The starting design was a 67-residue helical minibinder aimed at the toxin Doc.

Target sequence: MRWIEINTVKEIHRRVIKVTGGIDAIRDESLLESAVLVPLATFGGRDLYPDLLTKVAVLLERLTNNHPFVDGNKRTAFVAAATVLKDNGLDLRASQQEVVEFMLAVAEGRLEFKNIKGWIEAHI

Starting design: DIEERAEEARKKGSSENASEALDFFREVQEFFEKYPPKSEEYRKKYAEYQDEFLKFILQEYGLFALQ

Predicted structure:
Amino acid sequence: MRWIEINTVKEIHRRVIKVTGGIDAIRDESLLESAVLVPLATFGGRDLYPDLLTKVAVLLERLTNNHPFVDGNKRTAFVAAATVLKDNGLDLRASQQEVVEFMLAVAEGRLEFKNIKGWIEAHI
Amino acid sequence: DIEERAEEARKKGSSENASEALDFFREVQEFFEKYPPKSEEYRKKYAEYQDEFLKFILQEYGLFALQ
């Protein structure tokens, strides 16, 4: 399993802001680090999130909702999740409408990580 | 050799799907993590490719609408 580095997420964010506008700033560095590292966490020698898609769902949710950046959290979260999937040989395929509806549901707190995982499973 | 691949991907970016654009975006990121650009011209050229590929990714997934 390949995973994403914190610096890769920062670079994605910088370019998202360059392209879309907004403030190019990290609001909370520890929330960014947590979003990237918590999916890899272990407890009692076991992964808290044992499979790739569960890990990606947690990453996506935390980047979206914990707001580690001042602007661009939703866009950065989706691109980062798609990046992890691609690095592991999985192509995320969804229409523009499906992606927008999904990401708004995530940002509004209407989906738990298991629902996010289910959405990802349905679109790879 | 990566310059030639980047230019080919740039020319194809408007006709390729988001998955292929993401592949190339990632490849360039990984290359420059290992081999930082040594000239301003080289840096600017790849920055333009990365911006174009990301715009295409954002467009194809509808992510511009998430403001």

The structures and the effects on binding described here were all predicted by computer, and none was measured.

The binder lay against Doc with its second and third helices and its C-terminal tail. On helix 2, Leu22 and Asp23 met Doc's Lys86. On helix 3, Asp51 formed salt bridges with Doc's Arg15 and Lys18, while Leu54 sat among Doc's Arg15, Val16 and Val79, and Tyr61 rested on Doc's Phe78 and Val99. The tail hydrogen-bonded to Doc's Arg75 through its backbone and placed Leu66 against Doc's Lys74, Val100, Met103 and Leu104. This design was the first lead, and each trial made replacements in whichever binder was the current lead.

## Trial 1: Along helix 2

The first trial combined Arg26→Ile, Gln29→Met, Glu33→Lys and Pro36→Lys. The result was expected to be a stronger binder, and it became the current lead.

Arg26 had paired with Doc's Asp87 but also sat near the like-charged Arg2; isoleucine simply packed against Doc's Thr83 and Lys86. Met29 extended its reach from Doc's Glu11 to Thr8 and Ile12. Glu33 had faced Doc's negative Glu5, whereas lysine formed a salt bridge there and hydrogen-bonded to Doc's Thr8. Position 36 made no consistent contact either way. Less repulsion and more nonpolar packing probably helped, though no single replacement could be credited.

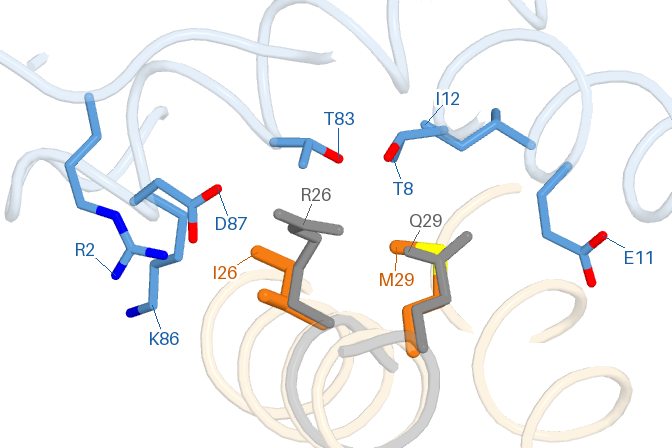
Arg26→Ile and Gln29→Met near Doc's Thr8, Ile12, Thr83 and Lys86, with old side chains gray, new ones orange and target residues blue. In every panel, a dashed line is a polar contact in that particular model; the text counts only contacts that most of the models share.

## Trial 2: Both helices and the tail

Asp23→Ile, Leu54→Arg, Lys55→Tyr and Leu66→Tyr came next, and gave what was expected to be a much weaker binder. The complex could not be placed reliably, so the new contacts were unknown. Leu54 had been nestled beside Doc's Arg15 and two valines, plausibly a poor home for a positive charge, but any of the four could have contributed.

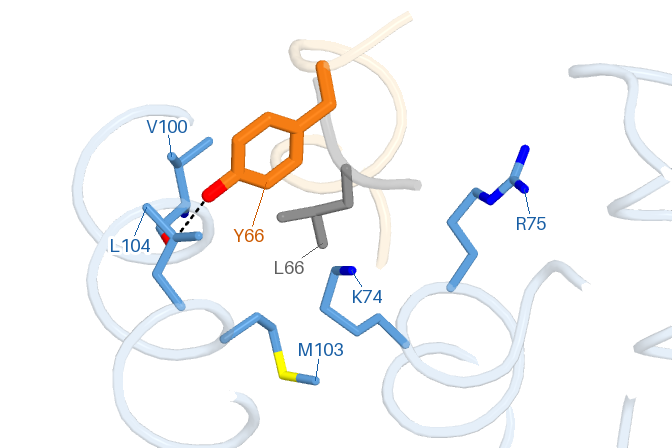
Leu66→Tyr with Doc's Lys74, Val100, Met103 and Leu104.

## Trial 3: Position 55

With Lys55→Leu alone, the design was expected to be a weaker binder and was set aside. Lysine had lain against Doc's Val19, and leucine did not keep that contact, although the binder's Gln67 gained a backbone hydrogen bond to Doc's Lys74. Lysine's long hydrocarbon stem may have reached where the shorter, branched leucine could not.

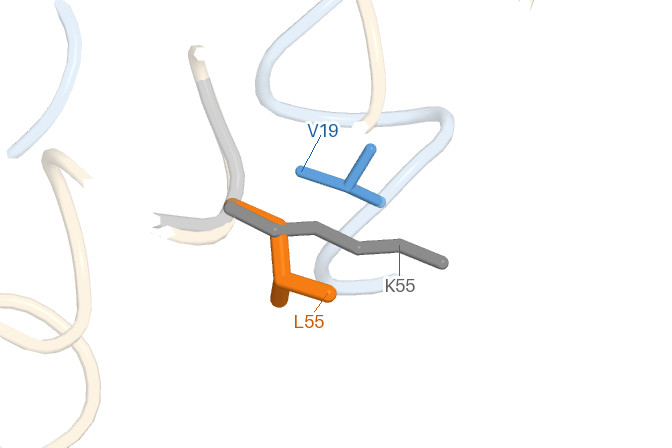
Lys55→Leu beside Doc's Val19.

## Trial 4: Position 47

Ala47→Leu produced what was expected to be a stronger binder, and it took over as the current lead. The contacts did not explain why. Both side chains only grazed Doc's Arg15, and the binder actually lost the Gln50 hydrogen bond to that arginine and Asp51's contacts with Doc's Lys18.

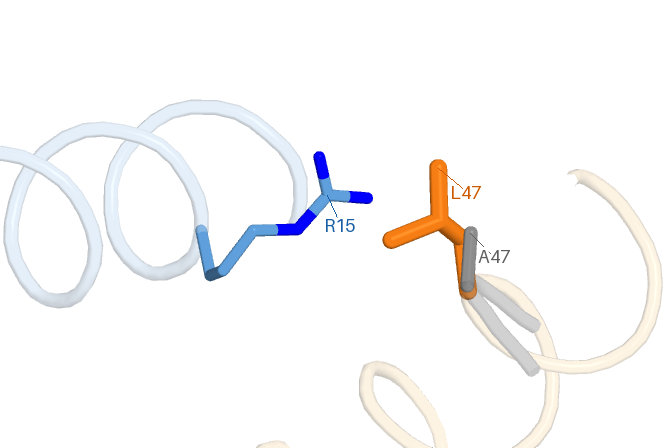
Ala47→Leu beside Doc's Arg15.

## Trial 5: Positions 23, 33, 59 and 66

Together, Asp23→Gln, Lys33→Val, Gln59→Asn and Leu66→Met were expected to make a much weaker binder, so the current lead stayed. Asn59 and Met66 preserved their predecessors' contacts. However, neutral Gln23 lost the salt bridge to Doc's Lys86, and Val33 lost both links to Doc's Glu5 and Thr8. Those polar losses offered a likely, though untested, explanation.

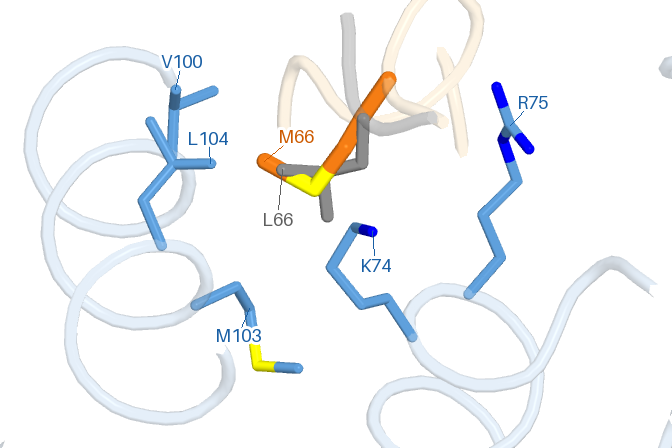
Leu66→Met among Doc's Lys74, Val100, Met103 and Leu104.

## Trial 6: Positions 19, 47, 61 and 66

A much weaker binder was expected from Ser19→Arg, Leu47→Tyr, Tyr61→Leu and Leu66→Ile, and none was kept. No dependable binding arrangement emerged. Tyr61 had both packed against Doc's Phe78 and Val99 and hydrogen-bonded to the backbone of Doc's Leu92. Leucine has no hydroxyl for that second job, which may have been part of the cost.

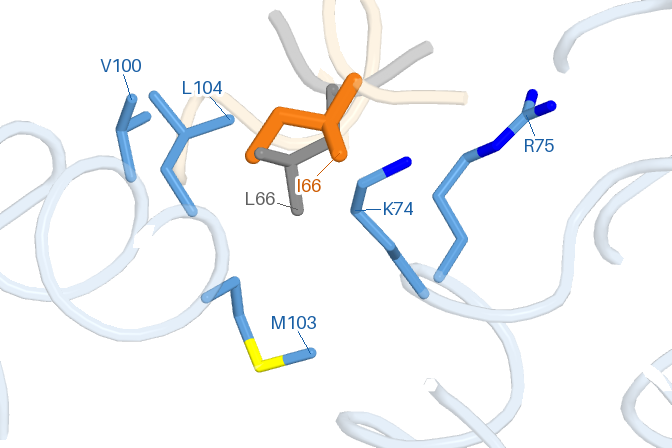
Leu66→Ile with Doc's Lys74, Val100, Met103 and Leu104.

## Trial 7: Positions 22 and 51

The pair Leu22→Tyr and Asp51→Gln was expected to give a far weaker binder and was dropped. Tyrosine kept leucine's contacts with Doc's Ala82 and Lys86, and added Thr83 and a hydrogen bond to Doc's Val79 backbone. Gln51, meanwhile, traded the salt bridge with Doc's Arg15 for a hydrogen bond. Losing that charge, or accommodating a bulky ring, may have outweighed the additions.

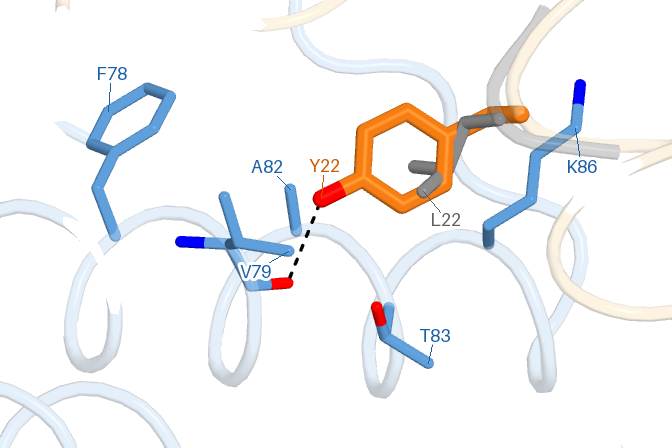
Leu22→Tyr near Doc's Val79, Ala82, Thr83 and Lys86.

## Trial 8: Position 59

After Gln59→Lys, the design was expected to be a comparable binder, and the current lead was retained. This position hydrogen-bonded to Doc's Gln96 through its backbone, as it had with asparagine too, so the side chain probably mattered little.

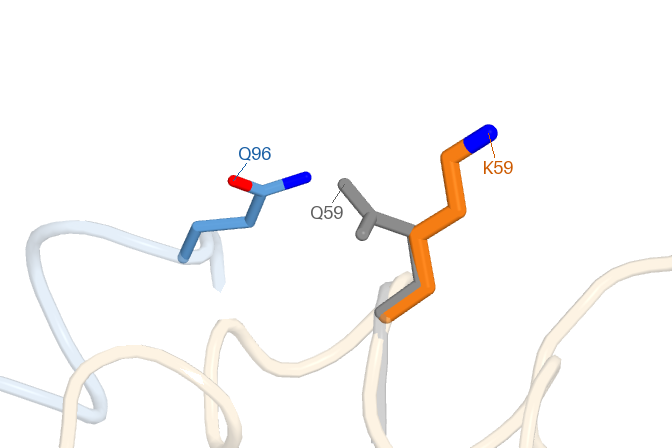
Gln59→Lys beside Doc's Gln96.

## Trial 9: Across the two helices

Met29→Thr, Leu47→Tyr, Asp51→Ser and Leu54→Phe yielded what was expected to be a much weaker binder, which went no further. The aromatic rings touched more of Doc, with Tyr47 reaching its Arg14 and Lys18, and Phe54 its Ile12. But the short Thr29 gave up methionine's packing, and Ser51 lost the salt bridge to Doc's Arg15. Wider contact in some places apparently could not rescue the combination.

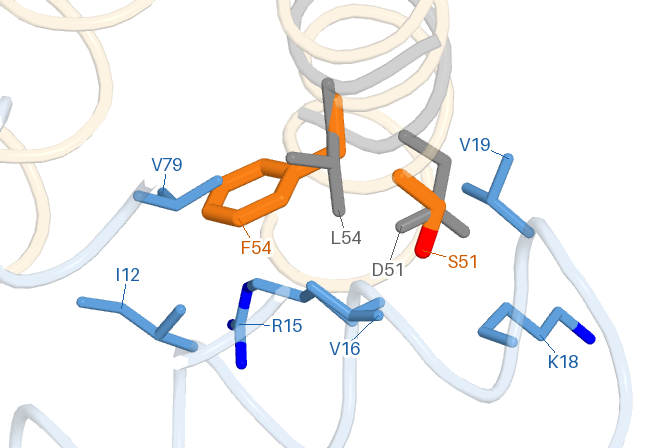
Leu54→Phe and Asp51→Ser near Doc's Ile12, Arg15, Val16 and Val79.

## Trial 10: Positions 23, 47, 65 and 66

This trial brought Asp23→Glu, Leu47→Gln, Ala65→Gly and Leu66→His. It was expected to be a weaker binder and left the current lead in place. Gln47 packed against Doc's Arg15, but Glu23, despite keeping its charge, lost the salt bridge to Doc's Lys86. Gly65 picked up a backbone hydrogen bond to Doc's Arg75, while His66 lost leucine's contacts. The polar ring was probably a poor match for Doc's oily Val100, Met103 and Leu104.

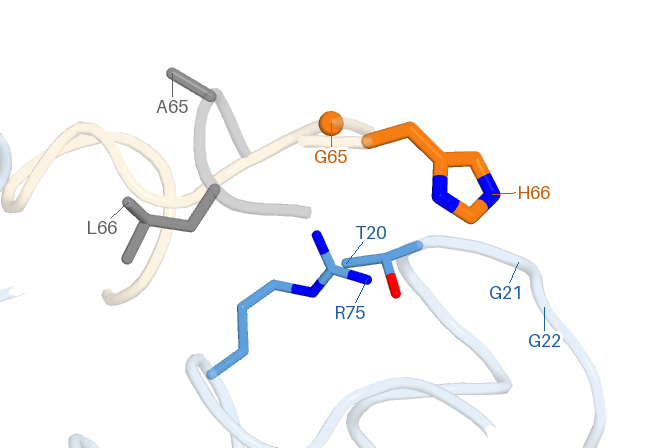
Leu66→His and Ala65→Gly near Doc's Thr20, Gly21, Gly22 and Arg75, with the old binder laid onto the new pose.

## Trial 11: The tail

Phe64→Tyr with Gln67→Asn was expected to be about as strong a binder as the current lead, and was not adopted. Tyrosine still touched Doc's Thr20 and kept the backbone bond to Doc's Arg75, but let go of Val19. Asn67 gained a backbone bond to Doc's Lys74. These small shifts may have balanced out.

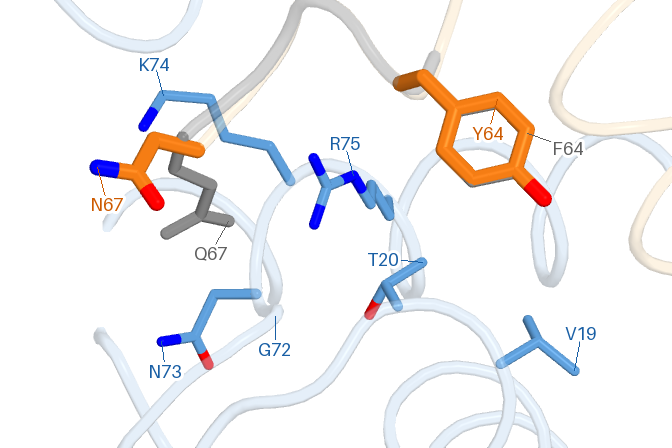
Phe64→Tyr and Gln67→Asn near Doc's Val19, Thr20, Lys74 and Arg75.

## Trial 12: Positions 19 and 60

Ser19→Pro and Glu60→Asp were expected to make a stronger binder, and both were carried forward. Serine had hydrogen-bonded to Doc's Lys86 and Asp91. Proline instead packed against Doc's Asp91 and Arg93, and the binder's nearby Asn17 gained a hydrogen bond to that arginine. Position 60 remained only marginally in contact. Proline often suits the start of a helix and may have steadied this one, although the two replacements were not separated.

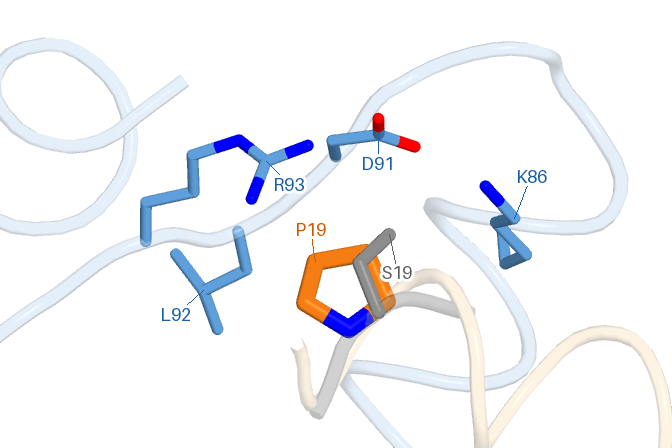
Ser19→Pro near Doc's Lys86, Asp91, Leu92 and Arg93.

## Trial 13: Position 19

Pro19→Val, on its own, was expected to give a weaker binder, so proline stayed. Valine kept the same packing and added a backbone bond to Doc's Lys86, but the binder's Asn17 lost its bond to Doc's Arg93. This suggested that proline helped by positioning the neighboring loop.

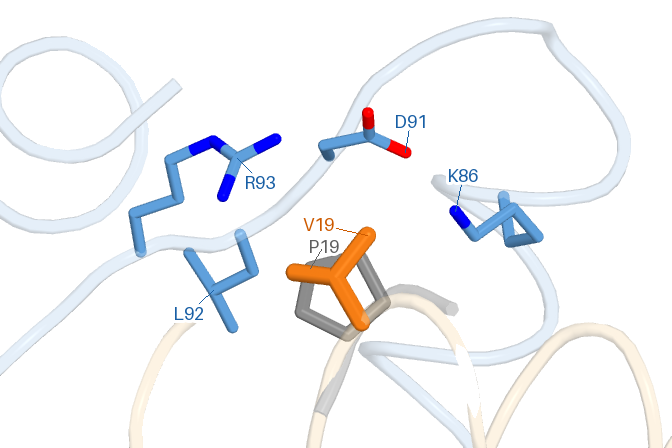
Pro19→Val near Doc's Lys86, Asp91 and Arg93.

## Trial 14: Position 51

The single replacement Asp51→Phe was expected to make a much weaker binder and was discarded. The ring packed against Doc's Lys18 and Val19 but could not form the salt bridge to Doc's Arg15. The binder's Gln50 gained a hydrogen bond to that arginine, while its Asp23 lost the bridge to Doc's Lys86. As with glutamine and serine earlier, the missing negative charge at 51 was a likely cause.

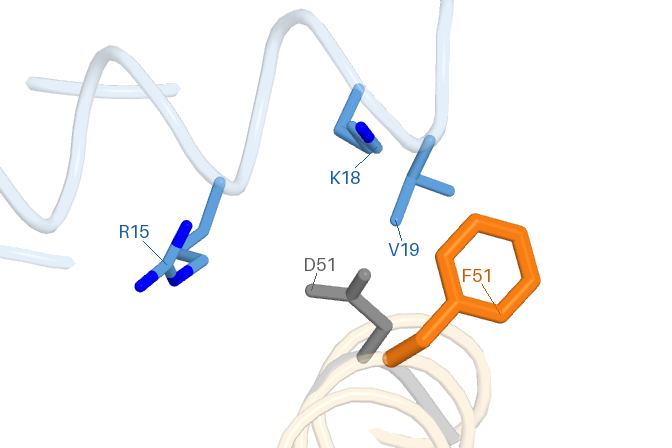
Asp51→Phe beside Doc's Arg15, Lys18 and Val19.

## Trial 15: Positions 17 and 54

From Asn17→Asp and Leu54→Phe, a much weaker binder was expected, and the current lead held. Asp17 turned a hydrogen bond with Doc's Arg93 into a salt bridge. Phe54 again reached Doc's Ile12, but the binder's Met29 lost that same residue, and its Lys33 and Asp51 lost contacts too. The larger ring may have crowded its neighbors, though it was never tried alone.

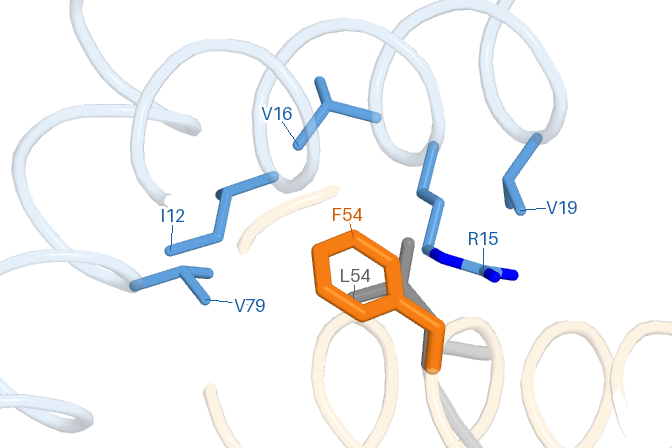
Leu54→Phe among Doc's Ile12, Arg15, Val16 and Val79.

## Trial 16: Positions 19, 44, 47 and 64

Pro19→Thr, Lys44→Glu, Leu47→Glu and Phe64→Asp were expected to yield a weaker binder and were not kept. Glu47 gained a salt bridge to Doc's Arg15, and position 44 stayed out of contact. Without proline, the binder's Asn17 again lost Doc's Arg93, while Asp64 gave up phenylalanine's contacts with Doc's Val19, Thr20 and Arg75. The losses presumably outweighed the new charge pair.

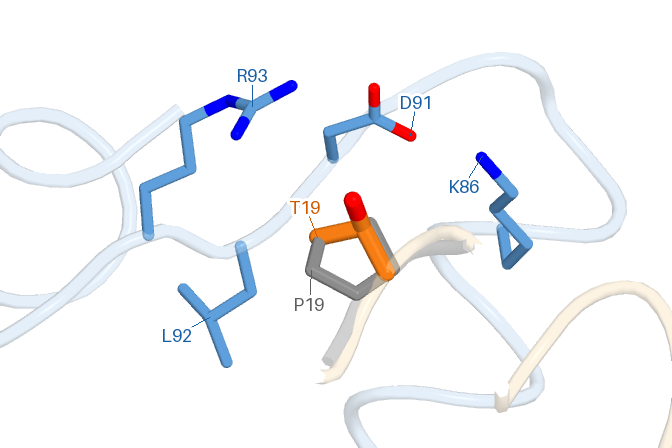
Pro19→Thr near Doc's Lys86, Asp91 and Arg93.

## Trial 17: Positions 30 and 65

With Glu30→Asp and Ala65→Gln, the design was expected to be a stronger binder, and it became the current lead. The shorter Asp30 no longer sat close to Doc's like-charged Asp87. Where alanine had only brushed Doc's Val100, glutamine packed against it and hydrogen-bonded to Doc's Gln96. Either change, or both, could have helped.

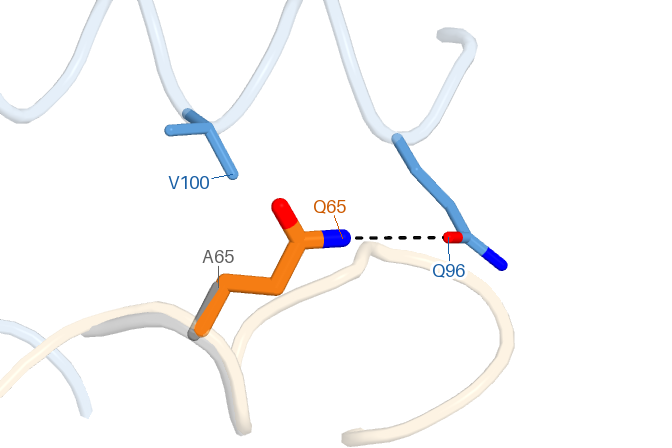
Ala65→Gln beside Doc's Gln96 and Val100.

## What Doc wants from a binder

The design from trial 17 was the best overall. It was expected to be a much stronger binder than the start, and its interface was predicted with confidence.

Final design: DIEERAEEARKKGSSENAPEALDFFIEVMDFFKKYKPKSEEYRKKYLEYQDEFLKFILQDYGLFQLQ

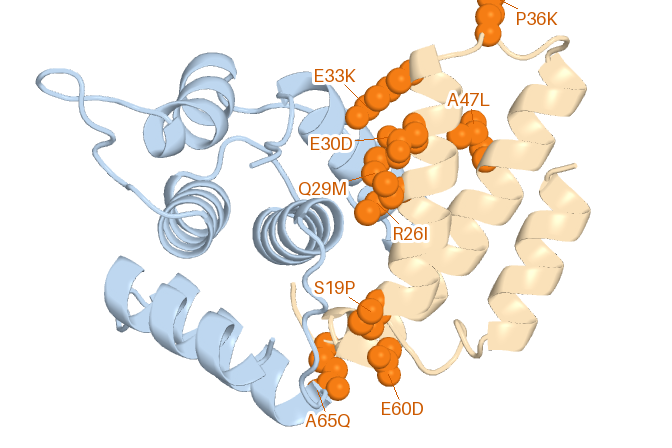
The final complex, with Doc pale blue, the binder pale orange and side chains that differ from the start as orange spheres.

The predictions favored a nonpolar core with a few well-placed charges. On binder helix 3, that meant aspartate at 51 for Doc's Arg15, leucine at 47 and 54, a long lysine at 55 over Doc's Val19, and tyrosine at 61 for packing and hydrogen bonding. On helix 2, they favored proline at 19 near Doc's Arg93, nonpolar side chains at 22, 26 and 29, aspartate at 23 for Doc's Lys86, and lysine at 33 near Doc's Glu5 and Thr8. In the tail, they favored backbone bonds to Doc's Arg75, an aromatic ring at 64, glutamine at 65 and leucine at 66 against Doc's Val100, Met103 and Leu104.

The clearest things to avoid, each tested alone, were phenylalanine at 51, valine at 19 and leucine at 55. More tentatively, since the evidence came from combined replacements, the predictions argued against like charges facing each other, bulky or charged side chains at 54, and polar ones in place of the tail's nonpolar anchors at 64 and 66.